Researcher: The target is the DNA/RNA-binding protein Alba-like domain-containing protein from Fervidicoccus fontis: MSEQLAETIIVSNKDVSEYALRVIVALRNITENEVVVIKGRGDFIEKAIDVYNEVKARMGDSIKLVSVNIGTEKAGRRYFPTIEIKLTYSA

The starting antibody Fv, with HC and LC each numbered sequentially: VH: DVKLVESGGGLVKLGGSLKLSCAASGFISLDYLLSWVRQTPEKRLELVATILADPGLAYHPDTMKGRFTISRDNAKNTLYLQMSSLKSEDTALYYCARFWLKGVGYKTYWGQGTTLTVSS VL: DVVMTQTPLSLPVSLGDPASISCRSSQSLLLGNGYNYLHWYLQKPGQSPKLLIYKASNRASGVPDKFSGSGSGTDFTLKISRVEAEDQGVYFCSQNRDISITFGGGTKLEIK

The two are predicted to dock like this:
Amino acid sequence: MSEQLAETIIVSNKDVSEYALRVIVALRNITENEVVVIKGRGDFIEKAIDVYNEVKARMGDSIKLVSVNIGTEKAGRRYFPTIEIKLTYSA
Amino acid sequence: DVKLVESGGGLVKLGGSLKLSCAASGFISLDYLLSWVRQTPEKRLELVATILADPGLAYHPDTMKGRFTISRDNAKNTLYLQMSSLKSEDTALYYCARFWLKGVGYKTYWGQGTTLTVSS
Amino acid sequence: DVVMTQTPLSLPVSLGDPASISCRSSQSLLLGNGYNYLHWYLQKPGQSPKLLIYKASNRASGVPDKFSGSGSGTDFTLKISRVEAEDQGVYFCSQNRDISITFGGGTKLEIK
Repeated sequence: MSEQLAETIIVSNKDVSEYALRVIVALRNITENEVVVIKGRGDFIEKAIDVYNEVKARMGDSIKLVSVNIGTEKAGRRYFPTIEIKLTYSA
Repeated sequence: DVKLVESGGGLVKLGGSLKLSCAASGFISLDYLLSWVRQTPEKRLELVATILADPGLAYHPDTMKGRFTISRDNAKNTLYLQMSSLKSEDTALYYCARFWLKGVGYKTYWGQGTTLTVSS
Repeated sequence: DVVMTQTPLSLPVSLGDPASISCRSSQSLLLGNGYNYLHWYLQKPGQSPKLLIYKASNRASGVPDKFSGSGSGTDFTLKISRVEAEDQGVYFCSQNRDISITFGGGTKLEIK
């Protein structure tokens, strides 16, 4: 894959609608070879999915889900589950 | 021929509330952000809130959160700013503006502004 | 948020002389699509801001070619080749690489 990462939106304490807006704006600013990532860690994994669903509901077929990666991340001395939702603009 | 006309400014006491309106004409595109931008007495420009034209997703900077809410009425082609818990630092000239989101061309539209004065 | 630093804050200029205004951003404004999301506005006394230069170097409609913008990434310059009385006002740079739009502090240009 020759994709380039344009931006990662890390989901935390702000509203789903704000993160969705940031993702939508990021998607409109990328080239065909770039992707935007929605990332959730630990307690924010569900919310990262909520952000994706909101973006998909608003943009429909204008976006393409490239991949969903499930993993683990070390933060300090703790390990947290993660989700990374990779999107591109397909219109 | 896009025109933006703000209204609803005035004198308000500390802790008070006020709703600003922006009447828009010629508005038709999803490629713009609709925003409230204020100009302080020191002439600094600050984003207050922004909204996508449709479907109405909104952003408020952290300094404005909980106090200011942007909204719109598509039937009236009108943008609103609901302000509450007003502080002296909210005294400013409030502009309604459209900012280009993407593309090769670029246009911006600004109203004339409406003044909010917050007094003790 | 992206911090925009504009210099000078005050720019007295003799009629007919050139002028130059600098704008620096705390983050790169050059996105993957090849555009710099840096814009210049002029606010004349008693008026709302008006767009002069968009995406670093493109003149807005109706803007004379004495205005030019340059730079990329974090460092940008607005130049005015010959200052006239109607060029007086406050010049602002602004970035909109994302929804968190921010502005420089302004440069007041006056004929001395």

Modeller: All structures and binding changes here are computed predictions, not measurements.

Researcher: Are HC Y59->E, LC G32->S and LC I99->F bad news for binding?

Modeller: Yes, predicted binding suffers. Neither the start nor this variant has a reliable pose, so contacts cannot say why. The start remains the incumbent.

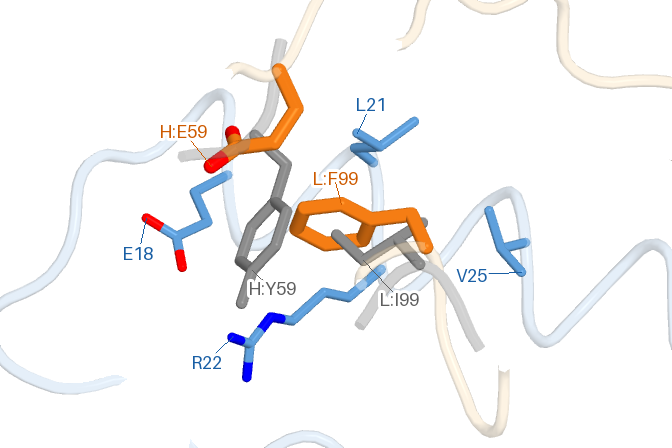
LC I99->F and HC Y59->E near target E18, L21, R22 and V25, with old side chains gray, new ones orange and target residues blue. Throughout, dashed lines are the polar contacts of just the one model drawn; a bond that most other predictions lack is treated as absent in the text.

Researcher: Are HC L30->D, LC N33->K and LC Y37->L tolerated without loss of affinity?

Modeller: Yes, predicted affinity even improves greatly, and this becomes the incumbent. A defined pose emerges. HC D30 in CDR-H1 forms a salt bridge and a backbone hydrogen bond with target R28. In CDR-L1, LC K33 lies against target Q4 and makes a backbone hydrogen bond with E34, while LC L37 grazes target N29. An acid suits that arginine, but no edit can be credited alone.

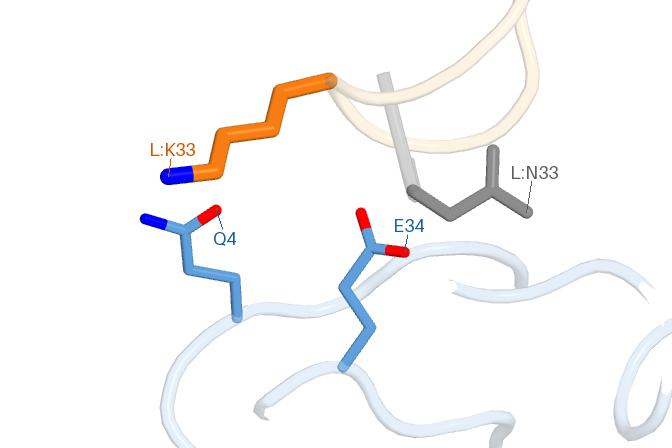
LC N33->K with target Q4 and E34.

Researcher: Is LC L31->H expected to increase affinity?

Modeller: No, a decrease is expected. This CDR-L1 leucine nestles against target A6, E7, N29 and I30, whereas histidine finds no lasting contact. LC K33 also loses its bond to target E34, so the flatter, more polar side chain may unseat the loop.

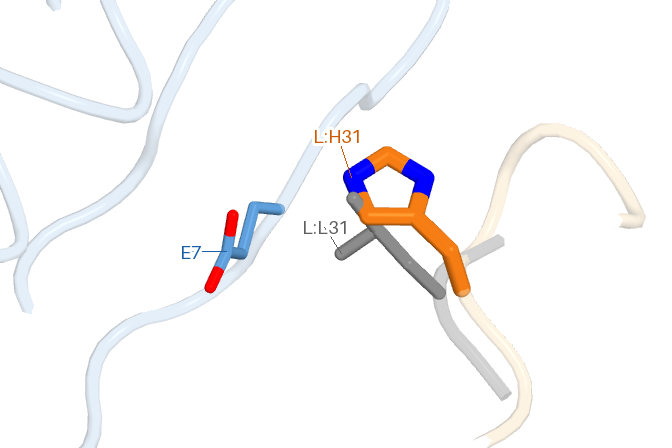
LC L31->H with target E7.

Researcher: Claim: HC D31->G, HC P55->A and LC L31->H together beat the incumbent. Agree or disagree?

Modeller: Disagree; modelled binding is worse. HC G31 only brushes target R28, as the aspartate did. In CDR-H2, HC A55 keeps proline's backbone hydrogen bond to target R58 and adds packing there. LC H31 retains only target A6, making it a plausible culprit.

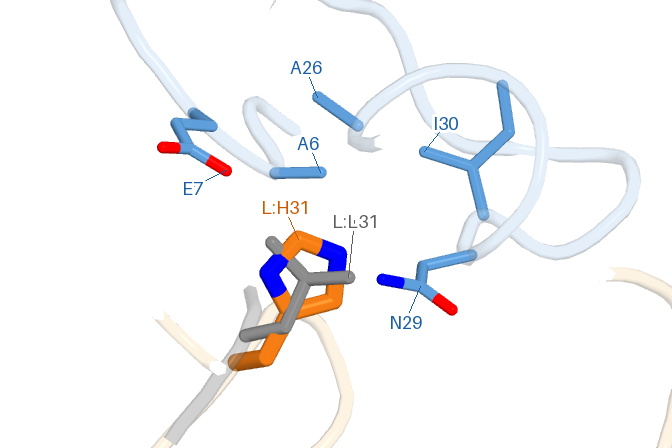
LC L31->H with target A6, E7, A26, N29 and I30.

Researcher: Are HC D31->N, HC P55->G and LC R97->S likely to hurt the interaction?

Modeller: Yes, the predicted loss is large, and no dependable pose remains. Serine cannot reproduce the salt bridge from LC R97 in CDR-L3 to target E7, and asparagine removes a negative charge beside target R28. Glycine meanwhile loosens the CDR-H2 backbone. Any of these could contribute.

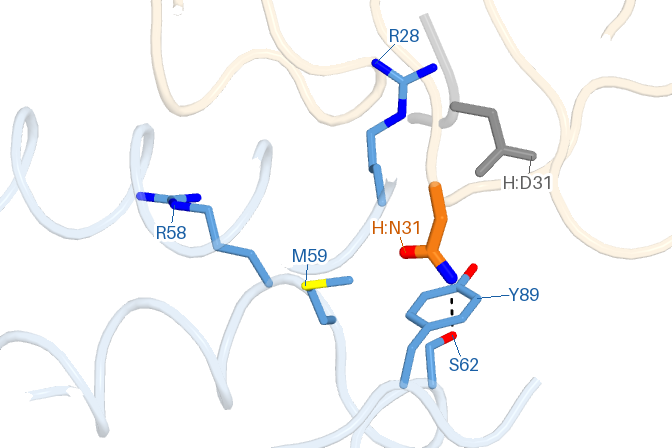
HC D31->N with target R28, R58, M59, S62 and Y89.

Researcher: Are HC P55->L, HC K102->G and LC R97->K bad news?

Modeller: No, the prediction is about neutral, so the incumbent stays. LC K97 preserves the salt bridge to target E7. HC L55 keeps the backbone bond to target R58 and reaches I24, which HC L52 lets go. In CDR-H3, HC G102 trades lysine's packing on target Y89 for a backbone hydrogen bond to N29.

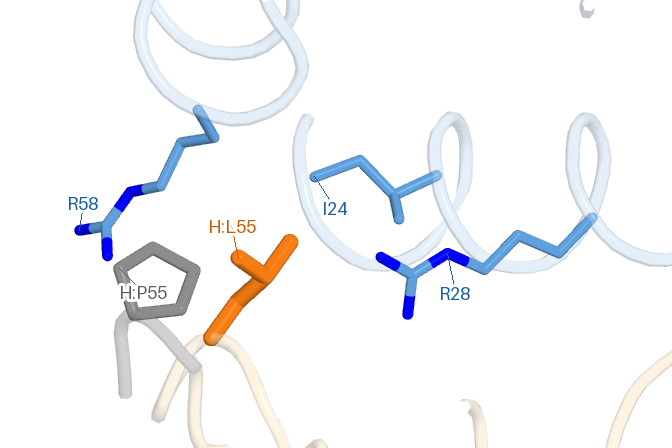
HC P55->L with target I24, R28 and R58.

Researcher: Is HC P55->G tolerated on its own?

Modeller: Yes, and predicted affinity improves, making this the incumbent. Glycine gives up the bond to target R58 and has no steady contact, but HC D31 now rests against target R28. Added flexibility may let the neighbouring loops settle. This suggests the earlier collapse involved HC D31->N or LC R97->S.

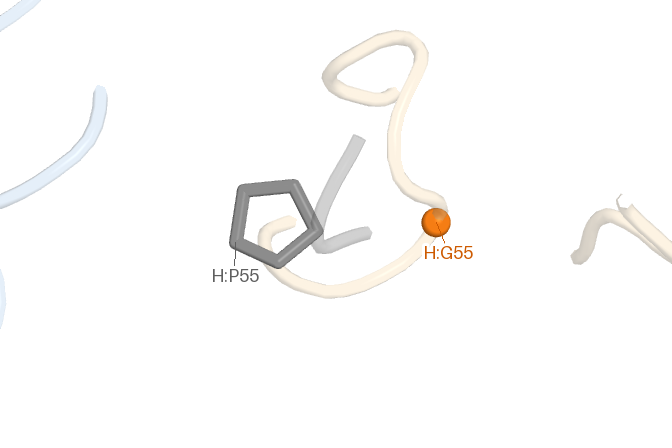
HC P55->G, with no target residue close enough to be drawn.

Researcher: With that glycine in place, is LC L31->H expected to increase affinity?

Modeller: No, a large decrease is expected. Leucine covers target A6, E7 and N29, but histidine holds only A6, and LC L37 slips off target N29 too. New contacts from LC K33 to target Q4 and E34 apparently cannot compensate.

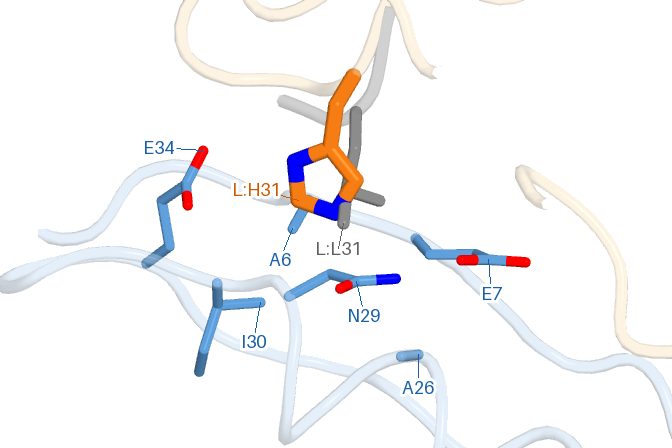
LC L31->H with target A6, E7, A26, N29, I30 and E34.

Researcher: Claim: HC G55->A, HC A58->T and HC L101->I make a better binder. Agree?

Modeller: Disagree; it is predicted to bind worse. HC A55 restores the backbone bond to target R58, and HC I101 in CDR-H3 packs against target V25. However, HC T58 skims only target L21, where alanine also skimmed S17 and E18. HC D54 loses its salt bridge to target R58, and HC D31 its packing on R28. Those losses may outweigh the gains.

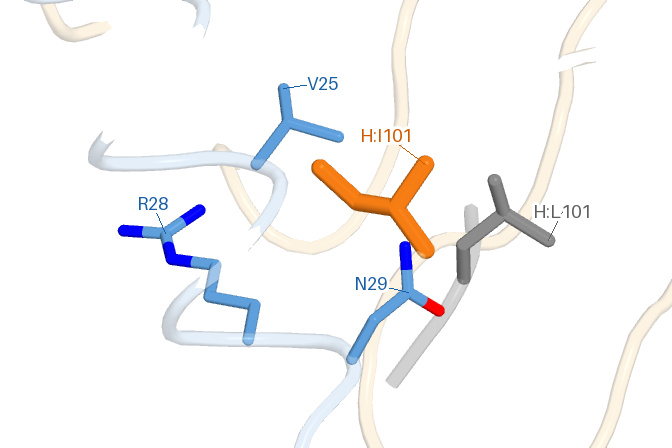
HC L101->I with target V25, R28 and N29.

Researcher: Would HC L57->I, HC G103->N and LC G32->I hurt the interaction?

Modeller: Yes, severely in the prediction, with the pose no longer trustworthy. HC L57 in CDR-H2 normally sits among the helical target residues S17, A20, L21, E54 and R58. Both glycines lie close to the target, HC G103 by R28 and LC G32 by L5, A6 and E34. Isoleucine's branching near the backbone might fit either site poorly, but the edits are not separated.

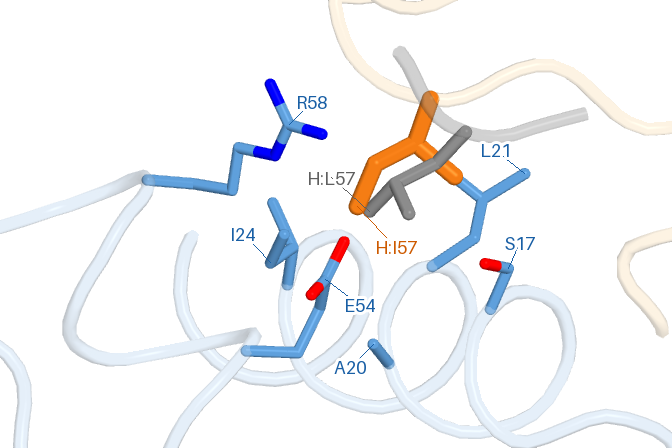
HC L57->I with target S17, A20, L21, I24, E54 and R58.

Researcher: Are HC L101->I, HC K102->G and LC G34->S bad news?

Modeller: No, good news: predicted binding rises, and the incumbent takes all three. Where leucine only grazed target R28 and N29, HC I101 packs against V25 and R28 and forms a backbone hydrogen bond with N29. HC G102 gives up target Y89, and LC S34 stays in light contact with target T31 and E34. Both HC edits appeared separately in variants that did not improve, so they may depend on each other or on their surroundings.

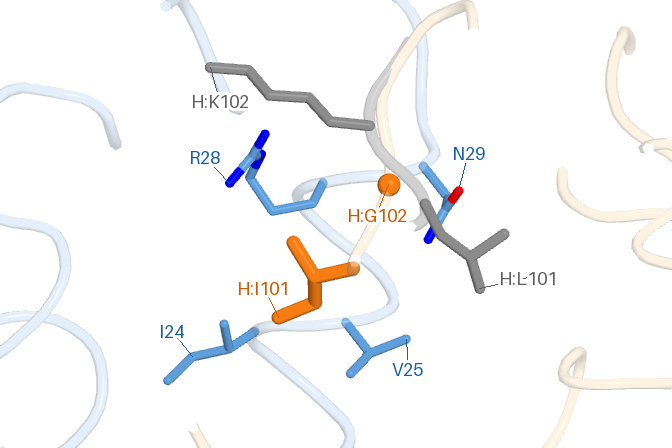
HC L101->I and HC K102->G with target I24, V25, R28 and N29.

Researcher: Are LC L31->P, LC G32->T and LC R97->P tolerated?

Modeller: No, much predicted affinity is lost. LC P31 abandons target A6, N29 and I30, LC T32 makes only glancing contact, and LC P97 cannot pair with target E7. LC K33 also releases target Q4 and E34. Much of the light chain's grip goes at once.

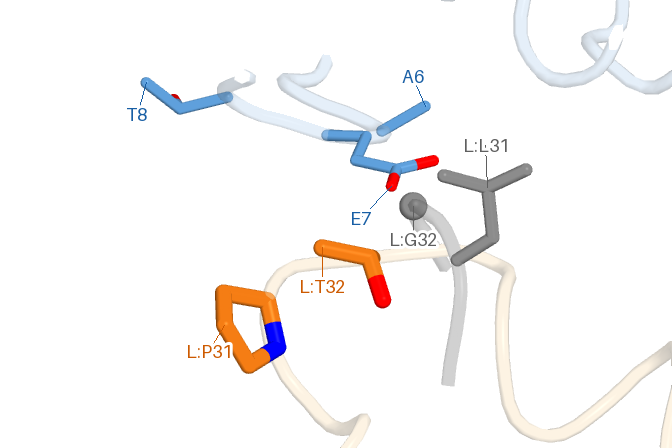
LC L31->P and LC G32->T with target A6, E7 and T8.

Researcher: Are HC G56->D, LC G32->T and LC Y35->F expected to increase affinity?

Modeller: No, a steep decrease is expected, without a credible pose. HC G56 borders target R58, LC G32 borders A6 and E34, and LC Y35 leans on N29. Filling the glycine sites could crowd the loops, and phenylalanine lacks tyrosine's hydroxyl, but the cause is unresolved.

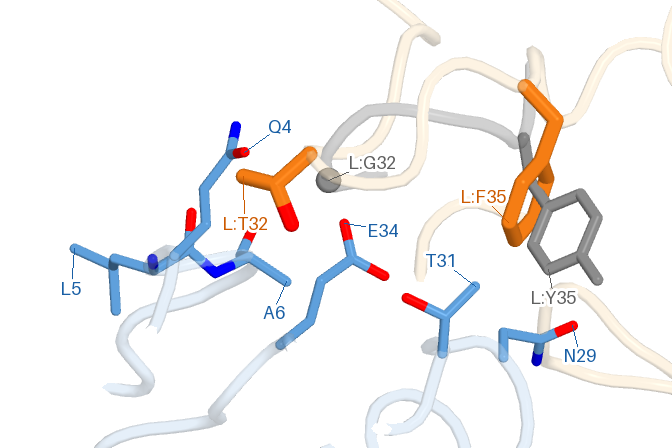
LC G32->T and LC Y35->F with target Q4, L5, A6, N29, T31 and E34.

Researcher: Claim: HC G56->S, HC L57->F and HC G103->N improve on the incumbent. Agree?

Modeller: Disagree; modelled binding is about equal, so none is kept. HC F57 retains leucine's contacts and adds target I24, while HC S56 stays peripheral. HC N103 keeps the main-chain hydrogen bond with target R28, packs against N29 and bonds to the I30 backbone. Perhaps offsetting this, HC I101 loses its bond to target N29, and HC K65 its salt bridge to E18.

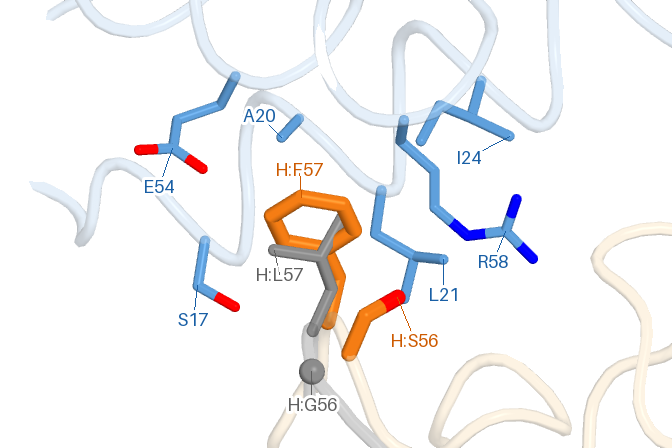
HC L57->F and HC G56->S with target S17, A20, L21, I24, E54 and R58.

Researcher: Is LC L31->H likely to hurt the current incumbent?

Modeller: Yes, binding is predicted to weaken. This time histidine keeps target A6, N29 and I30 and adds A26, including a hydrogen bond to its backbone. Its own contacts do not explain the decline, although HC I101 loses its bond to target N29. Burying a polar ring here may cost more than it returns.

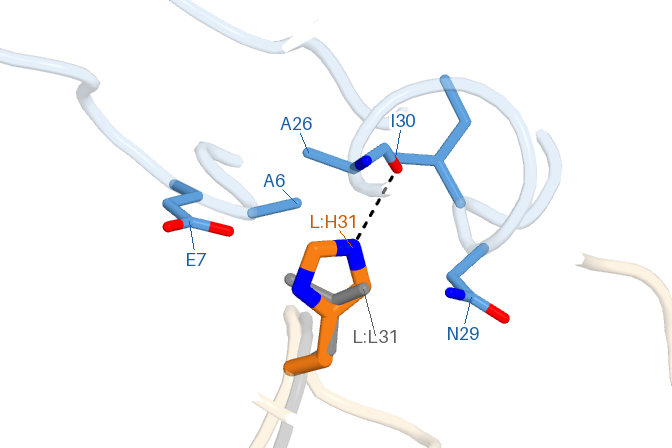
LC L31->H with target A6, E7, A26, N29 and I30.

Researcher: Is HC L33->V bad news?

Modeller: Yes, predicted binding suffers badly. This CDR-H1 leucine only brushes target L21 and V25, and the shorter valine reaches just V25. Both HC I101 and LC Y35 lose their hold on target N29, suggesting that the leucine supports the surrounding loops.

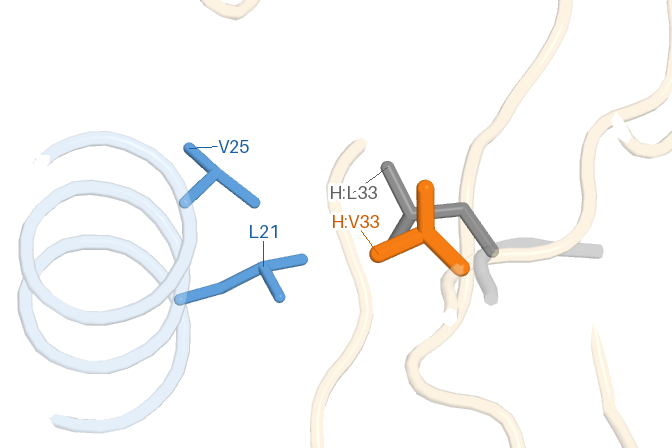
HC L33->V with target L21 and V25.

Researcher: Which design is best overall, and what does this target want?

Modeller: The best carries HC L30->D, P55->G, L101->I and K102->G, with LC N33->K, G34->S and Y37->L. It is predicted to bind far better than the start, with a moderately confident interface: VH: DVKLVESGGGLVKLGGSLKLSCAASGFISDDYLLSWVRQTPEKRLELVATILADGGLAYHPDTMKGRFTISRDNAKNTLYLQMSSLKSEDTALYYCARFWIGGVGYKTYWGQGTTLTVSS VL: DVVMTQTPLSLPVSLGDPASISCRSSQSLLLGKSYNLLHWYLQKPGQSPKLLIYKASNRASGVPDKFSGSGSGTDFTLKISRVEAEDQGVYFCSQNRDISITFGGGTKLEIK

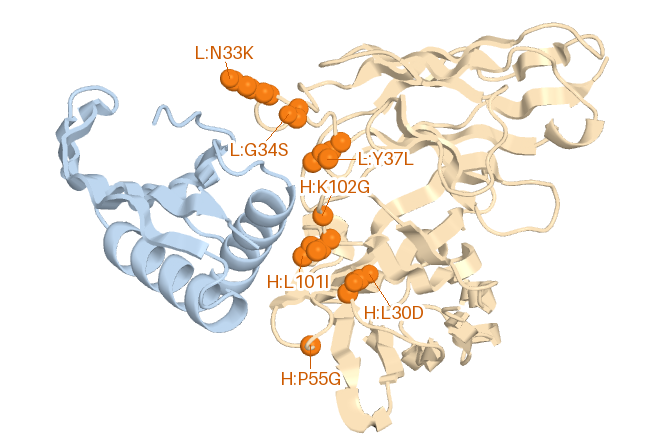
The final complex, with the target pale blue, the binder pale orange and side chains that differ from the start as orange spheres.

Modeller: The predictions favor hydrophobic side chains against the target's helical face: leucine or phenylalanine at HC 57 near A20 and L21, HC L52 and LC I99 on L21, and HC I101 on V25 and R28. CDR-H3 adds backbone hydrogen bonds to target R28 and N29. In CDR-L1, they favor LC L31 against target A6, N29 and I30, with LC K33 reaching Q4 and E34, and LC Y35 and L37 on N29.

Complementary charges surround that packing. The acids HC D31, HC D54, HC D62 and LC D98 meet target R28, R58, K14 and R22, respectively. HC K65 meets target E18, and arginine or lysine at LC 97 meets target E7. Most of these pairings are not tested individually.

The predictions favor glycine over proline at HC 55, and argue against histidine at LC 31 or shortening HC L33 to valine. Replacing LC G32 or removing the charge at LC 97 also looks risky, though that evidence comes only from combined edits.